User: The target is HisH, a subunit of imidazole glycerol phosphate synthase from Dechloromonas aromatica. Its sequence is: MTLAGQTIAVIDYGMGNLRSVSKALEHVAGGKQVIVTADPAVVAAAERVVFPGQGAMPDCMRELDARGLRTAVLAAAKDKPFLGICVGEQMLFEHSDEGNVPALGVFAGNVKRFPDEKMHLPTGERLKVPHMGWNEVRQKPHALWSGIADGSRFYFVHSYFVEPADLALVTGICEYGVPFTCAVGRDNIFAVQFHPEKSARDGLQLLKNFVEWQP

The starting design is a 77-residue minibinder: DEELKRRVRGMIKFITGEEPPEEIMDKAWKKFKKFLEESKEMGEDPSEDSLEMMIYALVMQAIDEYEEEQEEREARQ

Computed backbone of the complex, before any changes:
Amino acid sequence: MTLAGQTIAVIDYGMGNLRSVSKALEHVAGGKQVIVTADPAVVAAAERVVFPGQGAMPDCMRELDARGLRTAVLAAAKDKPFLGICVGEQMLFEHSDEGNVPALGVFAGNVKRFPDEKMHLPTGERLKVPHMGWNEVRQKPHALWSGIADGSRFYFVHSYFVEPADLALVTGICEYGVPFTCAVGRDNIFAVQFHPEKSARDGLQLLKNFVEWQP
Amino acid sequence: DEELKRRVRGMIKFITGEEPPEEIMDKAWKKFKKFLEESKEMGEDPSEDSLEMMIYALVMQAIDEYEEEQEEREARQ
Repeated sequence: MTLAGQTIAVIDYGMGNLRSVSKALEHVAGGKQVIVTADPAVVAAAERVVFPGQGAMPDCMRELDARGLRTAVLAAAKDKPFLGICVGEQMLFEHSDEGNVPALGVFAGNVKRFPDEKMHLPTGERLKVPHMGWNEVRQKPHALWSGIADGSRFYFVHSYFVEPADLALVTGICEYGVPFTCAVGRDNIFAVQFHPEKSARDGLQLLKNFVEWQP
Repeated sequence: DEELKRRVRGMIKFITGEEPPEEIMDKAWKKFKKFLEESKEMGEDPSEDSLEMMIYALVMQAIDEYEEEQEEREARQ
């Protein structure tokens, strides 16, 4: 095993909750080094990569490109254990209705907004957009769910969600006015809409599973 | 803009559960004003959804910075 097999790169393109993500990863890292970096060479050398994102899709895409990180992210997504978080999950898709912008195009599908006309409980009470708070995740089998009960709660904060073209990608579903995809996976990539770094015990367990993951 | 300040303050209160310490409000507002100025320079007009999520993101950064500074202060004592 090389020294590169000891590192987790958290990609810093100026968007995302980098302090919370790096602290959560360090807590479960089991001796691996967590490096927050904007340097494409450090990303390329890392054993595994975490791709966070927060804020708005147009801003995230612009900041990623301004820092020259697009190629390094695409390469990492191809070859390394790769975890996308929040807007980082959305950026893996082809396009977002938020700002009508193209994204990285790793997965076929679109990113769409919660439909205002359906945002209510069966009782008629309105549900606010953005979806902010703890909510249950219905799992489809995947190694990263190990030690996490089906229906466990995670912290969400978003107005948009991914709509994969290939339903085989879906590893988690959540309900908020409508059912929506909240986790996807294929090969070496796992990505979630929620924030595991803000999701207490089950969020830390997901991150630990990622750190140990051998896809 | 007083309406935008109210939105930033409201977001801090929502996240922390209490009226924001002035230091956090100052950090968050400074970050948000810079974002608005940069958006204007680029000719961008963010949607309300984008604006709300940017308020959240920048408030979280301000809270993280405040907490880090408190930890550093305690560690030096």

What site does it cover?

Reply: Mainly through its third helix, it covers a target surface that includes Gly55, Ala56, Pro130, Met132 and Val157, bordered by charged residues such as Arg19, Asp59, Arg62 and Arg113. Every structure and binding outcome here comes from computation, not experiment.

User: I'll call the best design so far the incumbent. True or false: the p.Met42Arg/p.Met53Gln/p.Asp64Ser variant and the start bind about equally.

Reply: True, predicted binding is about equal, so the start stays. Originally, binder Met42 rests against target Arg62, binder Asp64 against target Arg19, and binder Met53 among target Gly55, Pro130, Val157 and His158. The variant cannot be placed reliably, so its contacts offer no explanation.

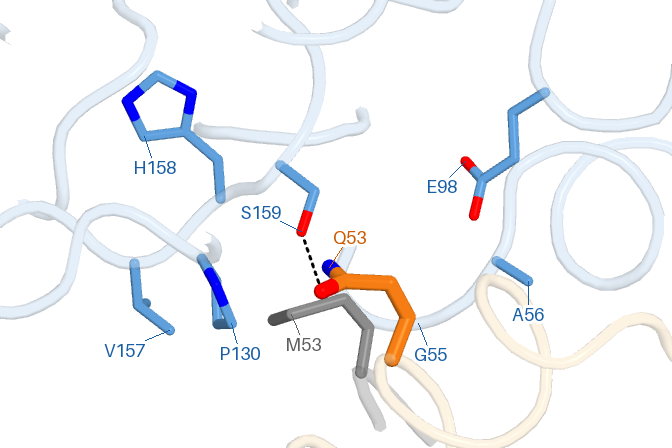
Binder p.Met53Gln near target Gly55, Pro130 and Val157, with the old side chain gray, the new one orange and target residues blue. Throughout, dashed lines are the polar contacts of just the one model drawn; the text counts only contacts that most of the models share.

User: Summarise what p.Ser39Lys/p.Met42Arg/p.Ser50His does to binding.

Reply: Predicted binding is enhanced, and this becomes the incumbent. In binder helix 2, Lys39 forms a salt bridge with target Asp59 where serine had no steady partner, while Arg42 stays against target Arg62 despite their like charges. In helix 3, His50 trades serine's hydrogen bond to target Glu98 for one to Asp59, and touches target Ala56. Complementing that aspartate may help, but no single replacement can take the credit.

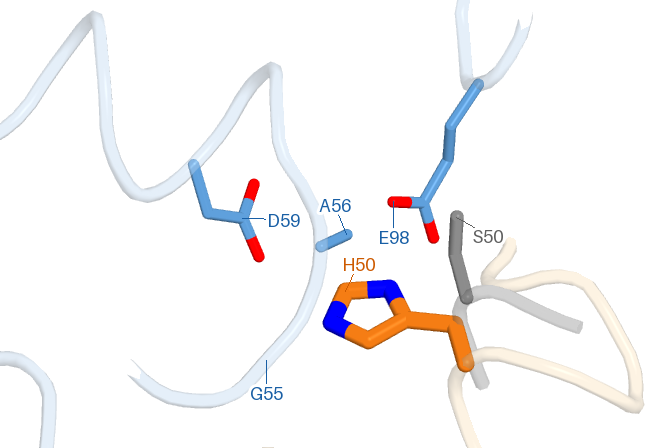
Binder p.Ser50His near target Ala56, Asp59 and Glu98.

User: What happens to binding with p.Pro21Asn/p.Glu44Ile/p.Tyr56Phe?

Reply: It is predicted to fall sharply, so the incumbent stays. In the binder's loops, Pro21 has no steady target contact and Glu44 pairs with target Arg62. Binder Tyr56 lies against target Met132, Tyr155 and Val157. Losing the carboxylate or the hydroxyl could matter, but the variant's pose is too uncertain to tell.

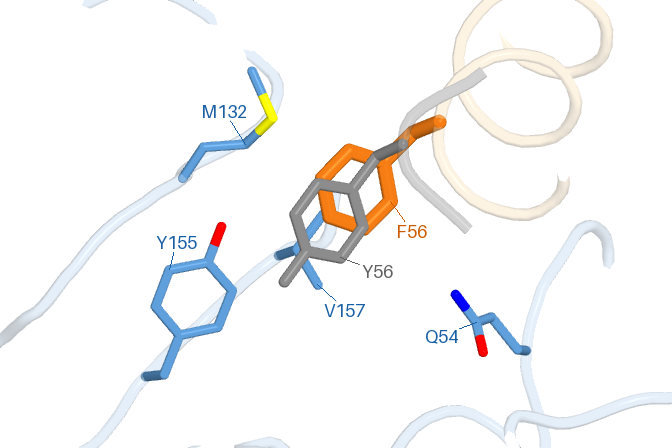
Binder p.Tyr56Phe near target Met132, Tyr155 and Val157.

User: True or false: p.Asp64Gly would boost affinity.

Reply: False; predicted affinity goes down, and the variant is set aside. Binder Asp64, in helix 3, hydrogen-bonds to target Asn17 and forms a salt bridge with target Lys198. Glycine offers only a backbone hydrogen bond to target Arg19, apparently too little compensation in this design.

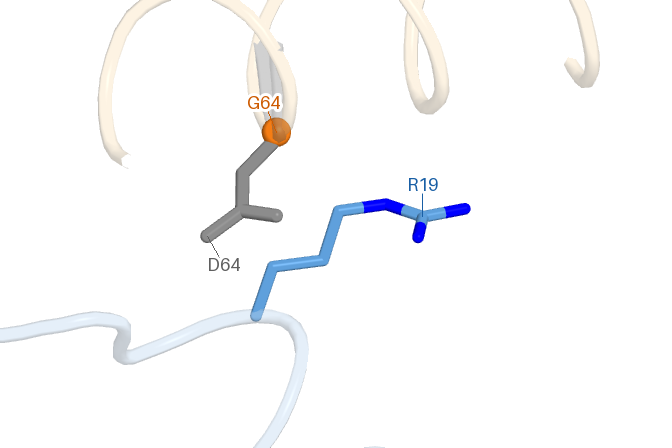
Binder p.Asp64Gly near target Arg19, with the old binder laid onto the new pose.

User: Claim: p.Lys33Glu/p.Lys39Ser/p.His50Thr binds about as well as the incumbent. True or false?

Reply: False; it is predicted to bind worse and is dropped. Binder position 33 has no steady target contact either way. Binder Ser39 loses the salt bridge to target Asp59, while Thr50 still touches target Ala56 but lacks histidine's hydrogen bond to Asp59. Binder Arg42 picks up a bridge to that aspartate, seemingly without making up the loss.

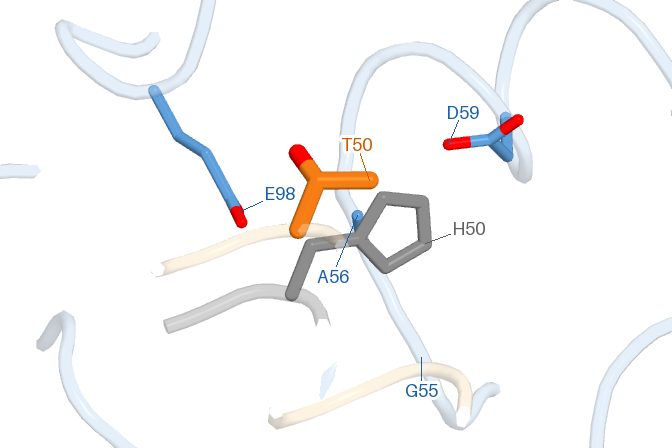
Binder p.His50Thr near target Ala56 and Asp59.

User: What is the binding consequence of p.Met60Asp?

Reply: Greatly enhanced binding is predicted, making this the incumbent. Binder Met60, in helix 3, merely leans on target Lys198. Aspartate pairs with that lysine's charge and hydrogen-bonds to target Asn17. As the only replacement, it earns the credit, probably because a short carboxylate suits this polar spot better than a greasy chain.

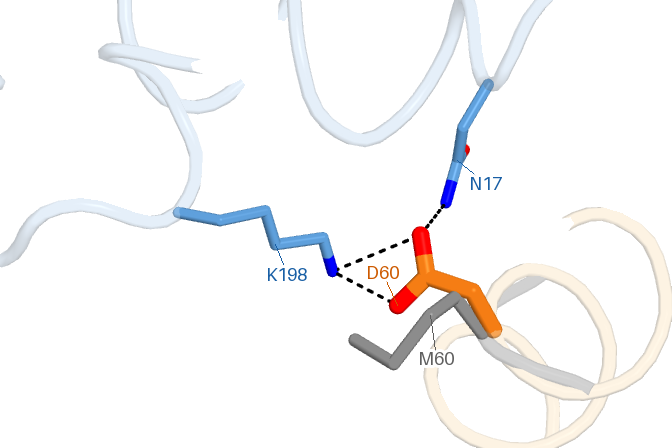
Binder p.Met60Asp near target Asn17 and Lys198.

User: If p.Asp64Gly goes into this incumbent, what happens?

Reply: Predicted binding increases slightly, and the replacement is kept. Binder Asp64 again gives up its bonds to target Asn17 and Lys198, and glycine only grazes target Asn17 and Arg19. Binder Asp60 now serves the same partners, which may make a second acid one helical turn away redundant. That would explain why the same replacement hurts alongside Met60.

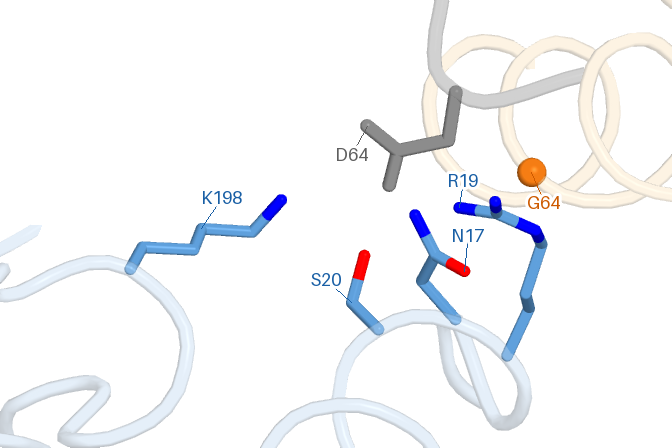
Binder p.Asp64Gly near target Asn17, Arg19 and Lys198.

User: True or false: p.Lys39Gln/p.Arg42Lys/p.Tyr56Ala would raise affinity.

Reply: False; computed affinity drops steeply, and the incumbent stands. Binder Ala56 cannot reach target Met132 and Val157 as tyrosine does, and binder Gln39 loses the salt bridge to target Asp59. Binder Lys42 meets target Arg62 much as arginine does, though Glu44's bridge to it disappears. Lost packing and lost charge pairs may both contribute.

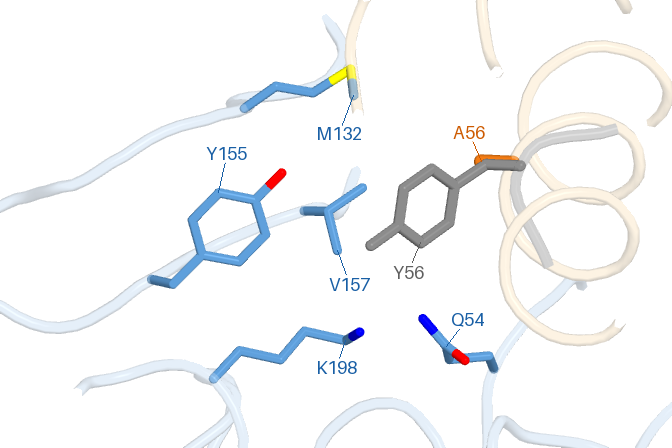
Binder p.Tyr56Ala near target Met132 and Val157.

User: Claim: p.Met53Tyr/p.Met54Tyr/p.Asp60Asn and the incumbent bind about equally. Is that true?

Reply: No, modelled binding is worse, so nothing carries forward. Binder Tyr53 keeps methionine's neighbours, but Tyr54 leaves target Met15, Gly55 and Asp59 for Ala56 and Glu98. Binder Asn60 preserves hydrogen bonds to target Asn17 and Gln54, while the salt bridge to target Lys198 becomes a hydrogen bond. Either added bulk or missing charge could be responsible.

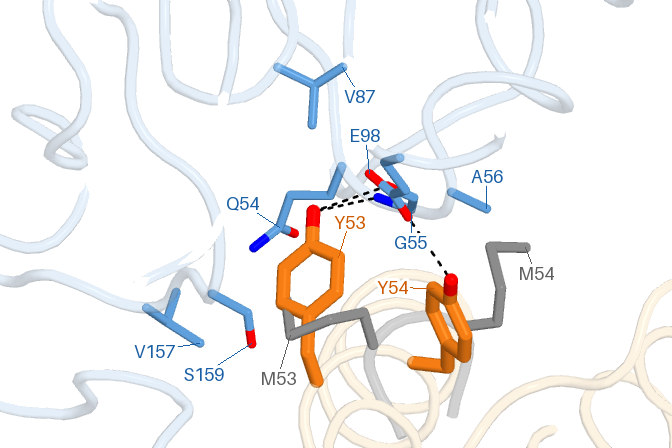
Binder p.Met53Tyr/p.Met54Tyr near target Gly55, Ala56, Glu98 and Val157.

User: Summarise the effect of p.Asp49Lys.

Reply: Reduced binding is predicted, so aspartate stays. Early in helix 3, binder Asp49 forms a salt bridge with target Arg113. Lysine puts a positive charge beside that arginine, and its new bridge to target Asp116 apparently fails to compensate.

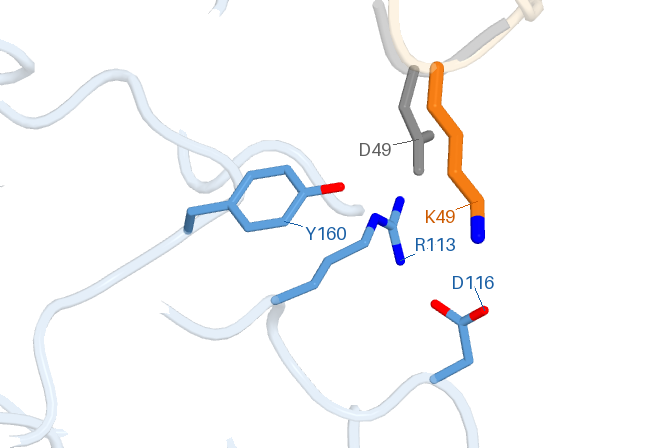
Binder p.Asp49Lys near target Arg113, Asp116 and Tyr160.

User: Suppose p.His50Ile is introduced. What happens to binding?

Reply: It increases slightly in the prediction, giving a new incumbent. Binder Ile50 loses histidine's hydrogen bond to target Asp59 but still sits against target Ala56, and binder Asp49 gains packing and a hydrogen bond with target Tyr160. A nonpolar side chain plausibly suits the alanine, though the benefit may come through the neighbour.

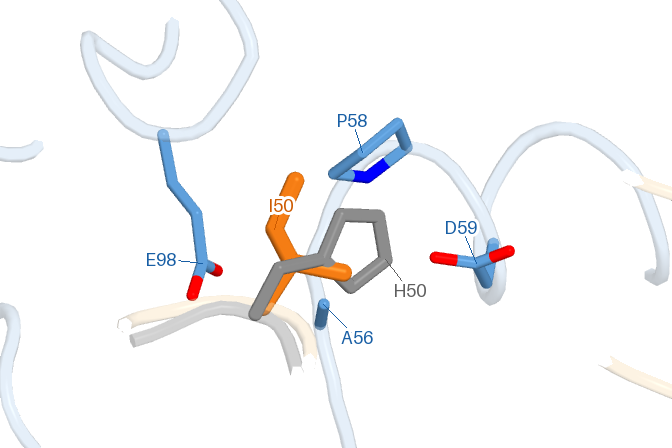
Binder p.His50Ile near target Ala56, Pro58 and Asp59.

User: True or false: p.Phe35Tyr would strengthen binding.

Reply: False; expected affinity stays level, and phenylalanine is retained. Either ring, on binder helix 2, lies against target Asp59. Tyrosine adds a hydrogen bond to it, which may only replace one that water would supply.

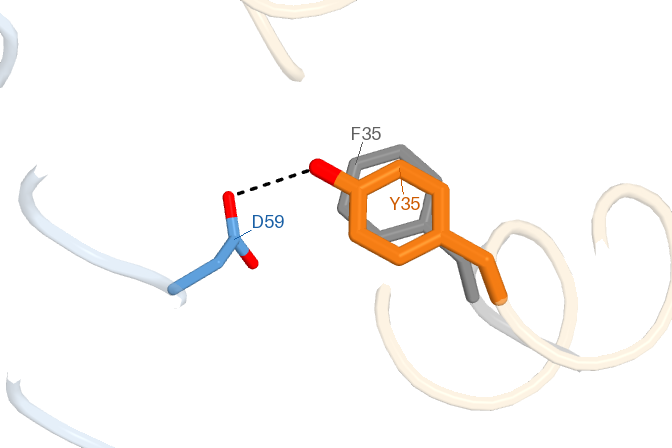
Binder p.Phe35Tyr near target Asp59.

User: Claim: p.Glu44Val/p.Met53Gln/p.Tyr56Phe roughly matches the incumbent. True or false?

Reply: False; it is predicted to bind far worse and is discarded. Binder Val44 loses the salt bridge to target Arg62. Binder Gln53 touches target Gly55 and Ala56 but gives up methionine's contacts with Pro130, Val157 and His158. Binder Phe56 still meets target Met132 and Val157, so the visible losses lie at the other two positions, although a role for the hydroxyl cannot be excluded.

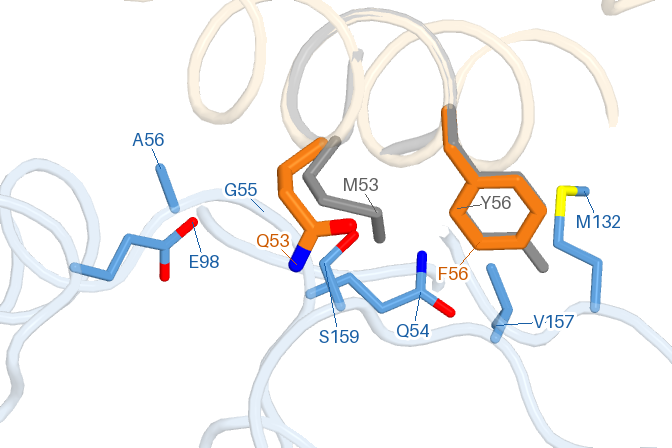
Binder p.Met53Gln/p.Tyr56Phe near target Gly55, Ala56, Met132 and Val157.

User: Sum up p.Lys39Thr/p.Ile50Ser/p.Gly64Asp.

Reply: Computed binding is reduced, and the incumbent holds. Binder Thr39 loses the bridge to target Asp59, and binder Ser50 exchanges packing against target Ala56 for a hydrogen bond to Glu98. Binder Asp64 bonds to target Asn17 and Ser20, where glycine makes little contact, but binder Asp60 loses its backbone hydrogen bond with Asn17. The new polar contacts seem not to repay these losses.

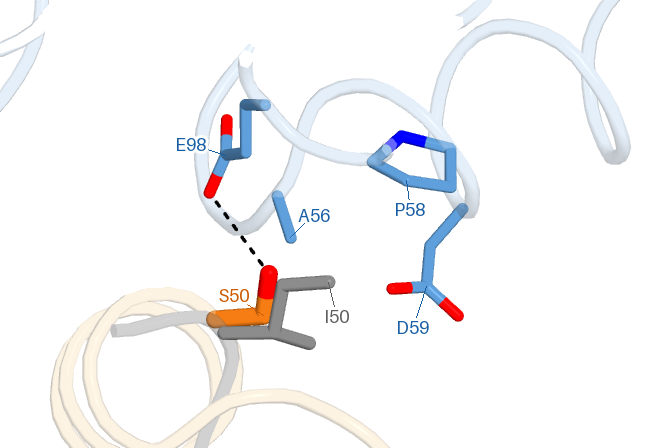
Binder p.Ile50Ser near target Ala56 and Glu98.

User: How does binding respond to p.Lys39Ser/p.Ile50Thr/p.Asp60Ser?

Reply: A large decrease is predicted, so none is kept. Binder Ser60 still touches target Asn17 but lacks aspartate's hydrogen bonds to Asn17 and Gln54 and its bridge to Lys198. Binder Ser39 releases target Asp59, while binder Thr50 remains against target Ala56. Given aspartate's earlier effect, position 60 is a likely contributor, though it is not isolated here.

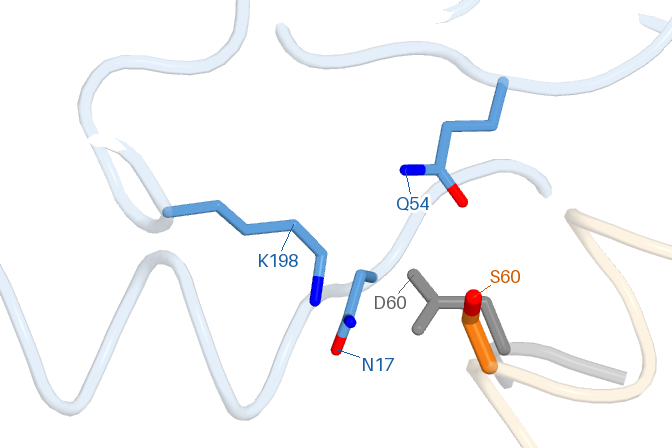
Binder p.Asp60Ser near target Asn17, Gln54 and Lys198.

User: True or false: p.Asp49Glu would improve affinity.

Reply: False; modelled affinity goes down, and aspartate remains. Binder Glu49 keeps the bridge to target Arg113 and the hydrogen bond to target Tyr160, but no longer nestles against that tyrosine. Binder Met53 also loses target Gly55 and Val157, and binder Glu44 its salt bridge. The longer side chain may disturb the surrounding fit.

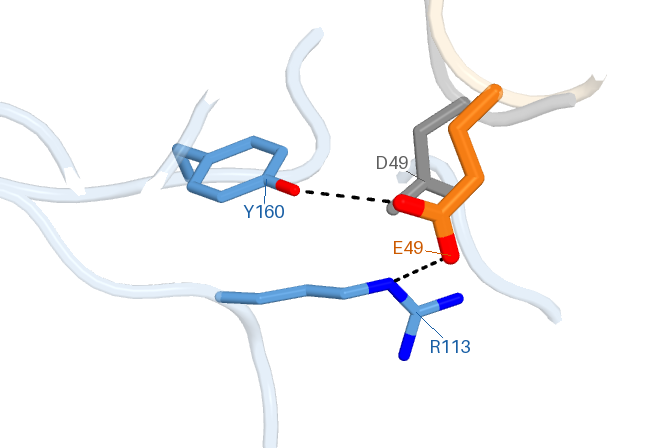
Binder p.Asp49Glu near target Arg113 and Tyr160.

User: Claim: p.Phe14Lys/p.Phe35Trp/p.Ile50Thr and the incumbent bind about equally. True or false?

Reply: True, as predicted binding is about level, and the incumbent is unchanged. Each new side chain keeps its predecessor's partner: binder Lys14, in helix 1, touches target Met132, binder Trp35 meets target Asp59 with an added hydrogen bond, and binder Thr50 touches target Ala56. These positions look tolerant, though opposing effects could cancel.

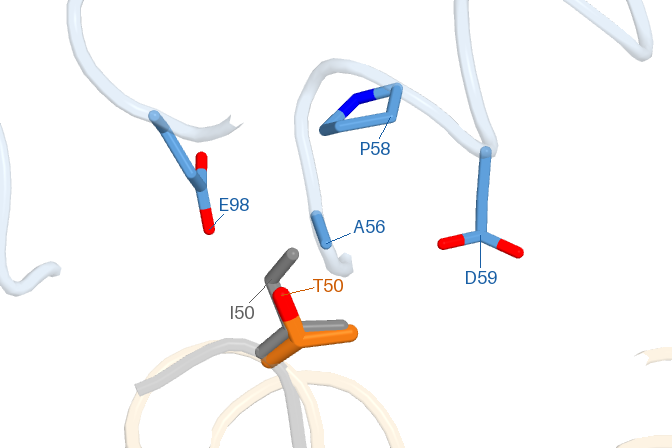
Binder p.Ile50Thr near target Ala56, Pro58 and Asp59.

User: Summarise the binding consequence of p.Arg42Asp.

Reply: Slightly reduced binding is predicted, so arginine stays. Binder Asp42 turns a like-charge contact with target Arg62 into a salt bridge, which looks favorable, so charge pairing does not explain the result. Packing against Arg62 is lost, as is that of binder Asp49 against target Tyr160 and binder Met53 against target Gly55, which may offset the bridge.

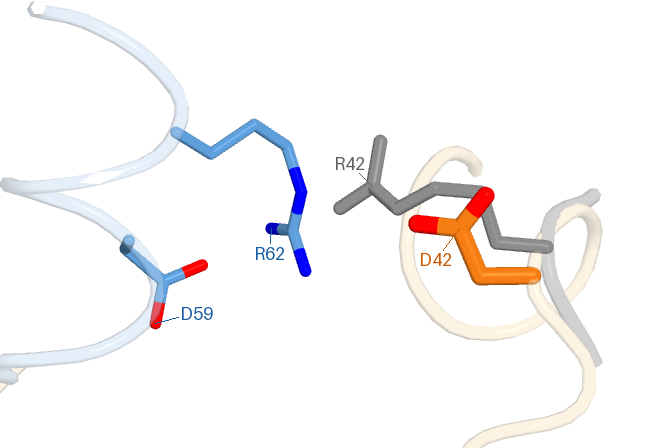
Binder p.Arg42Asp near target Asp59 and Arg62.

User: Which design comes out best overall?

Reply: The one carrying p.Ser39Lys/p.Met42Arg/p.Ser50Ile/p.Met60Asp/p.Asp64Gly, predicted to bind far better than the start, with a confidently modelled interface. Its sequence is: DEELKRRVRGMIKFITGEEPPEEIMDKAWKKFKKFLEEKKERGEDPSEDILEMMIYALVDQAIGEYEEEQEEREARQ

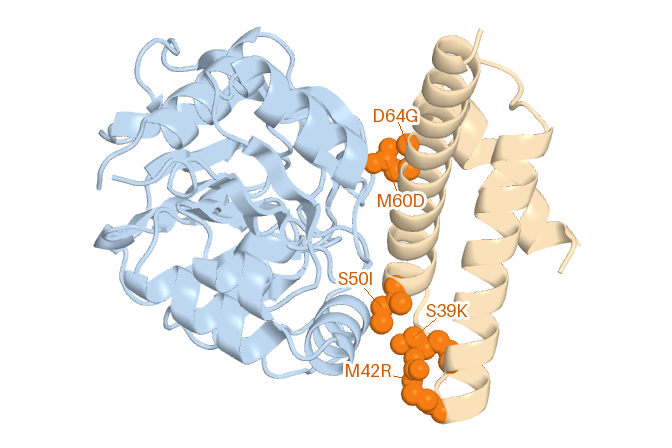
The whole final complex, with the target pale blue, the binder pale orange and side chains that differ from the start as orange spheres.

User: What does this target want from a binder?

Reply: The predictions most clearly favor aspartate at binder position 60, facing target Asn17, Gln54 and Lys198, and at binder position 49, facing target Arg113 and Tyr160. Between them, they favor nonpolar packing: binder Ile50 on target Ala56, Met53 on target Pro130 and Val157, Met54 on target Met15 and Gly55, and Tyr56 on target Met132 and Val157. Binder Lys39 and Glu44 complement target Asp59 and Arg62. Support for those two, the methionines and the tyrosine comes only from combined replacements.

The predictions argue against lengthening or reversing the charge of binder Asp49, removing the charge of Asp60, or shrinking Tyr56. They favor glycine at binder position 64 only slightly, and only with Asp60 present. An extra hydrogen bond or salt bridge, as at binder positions 35 and 42, need not improve predicted binding.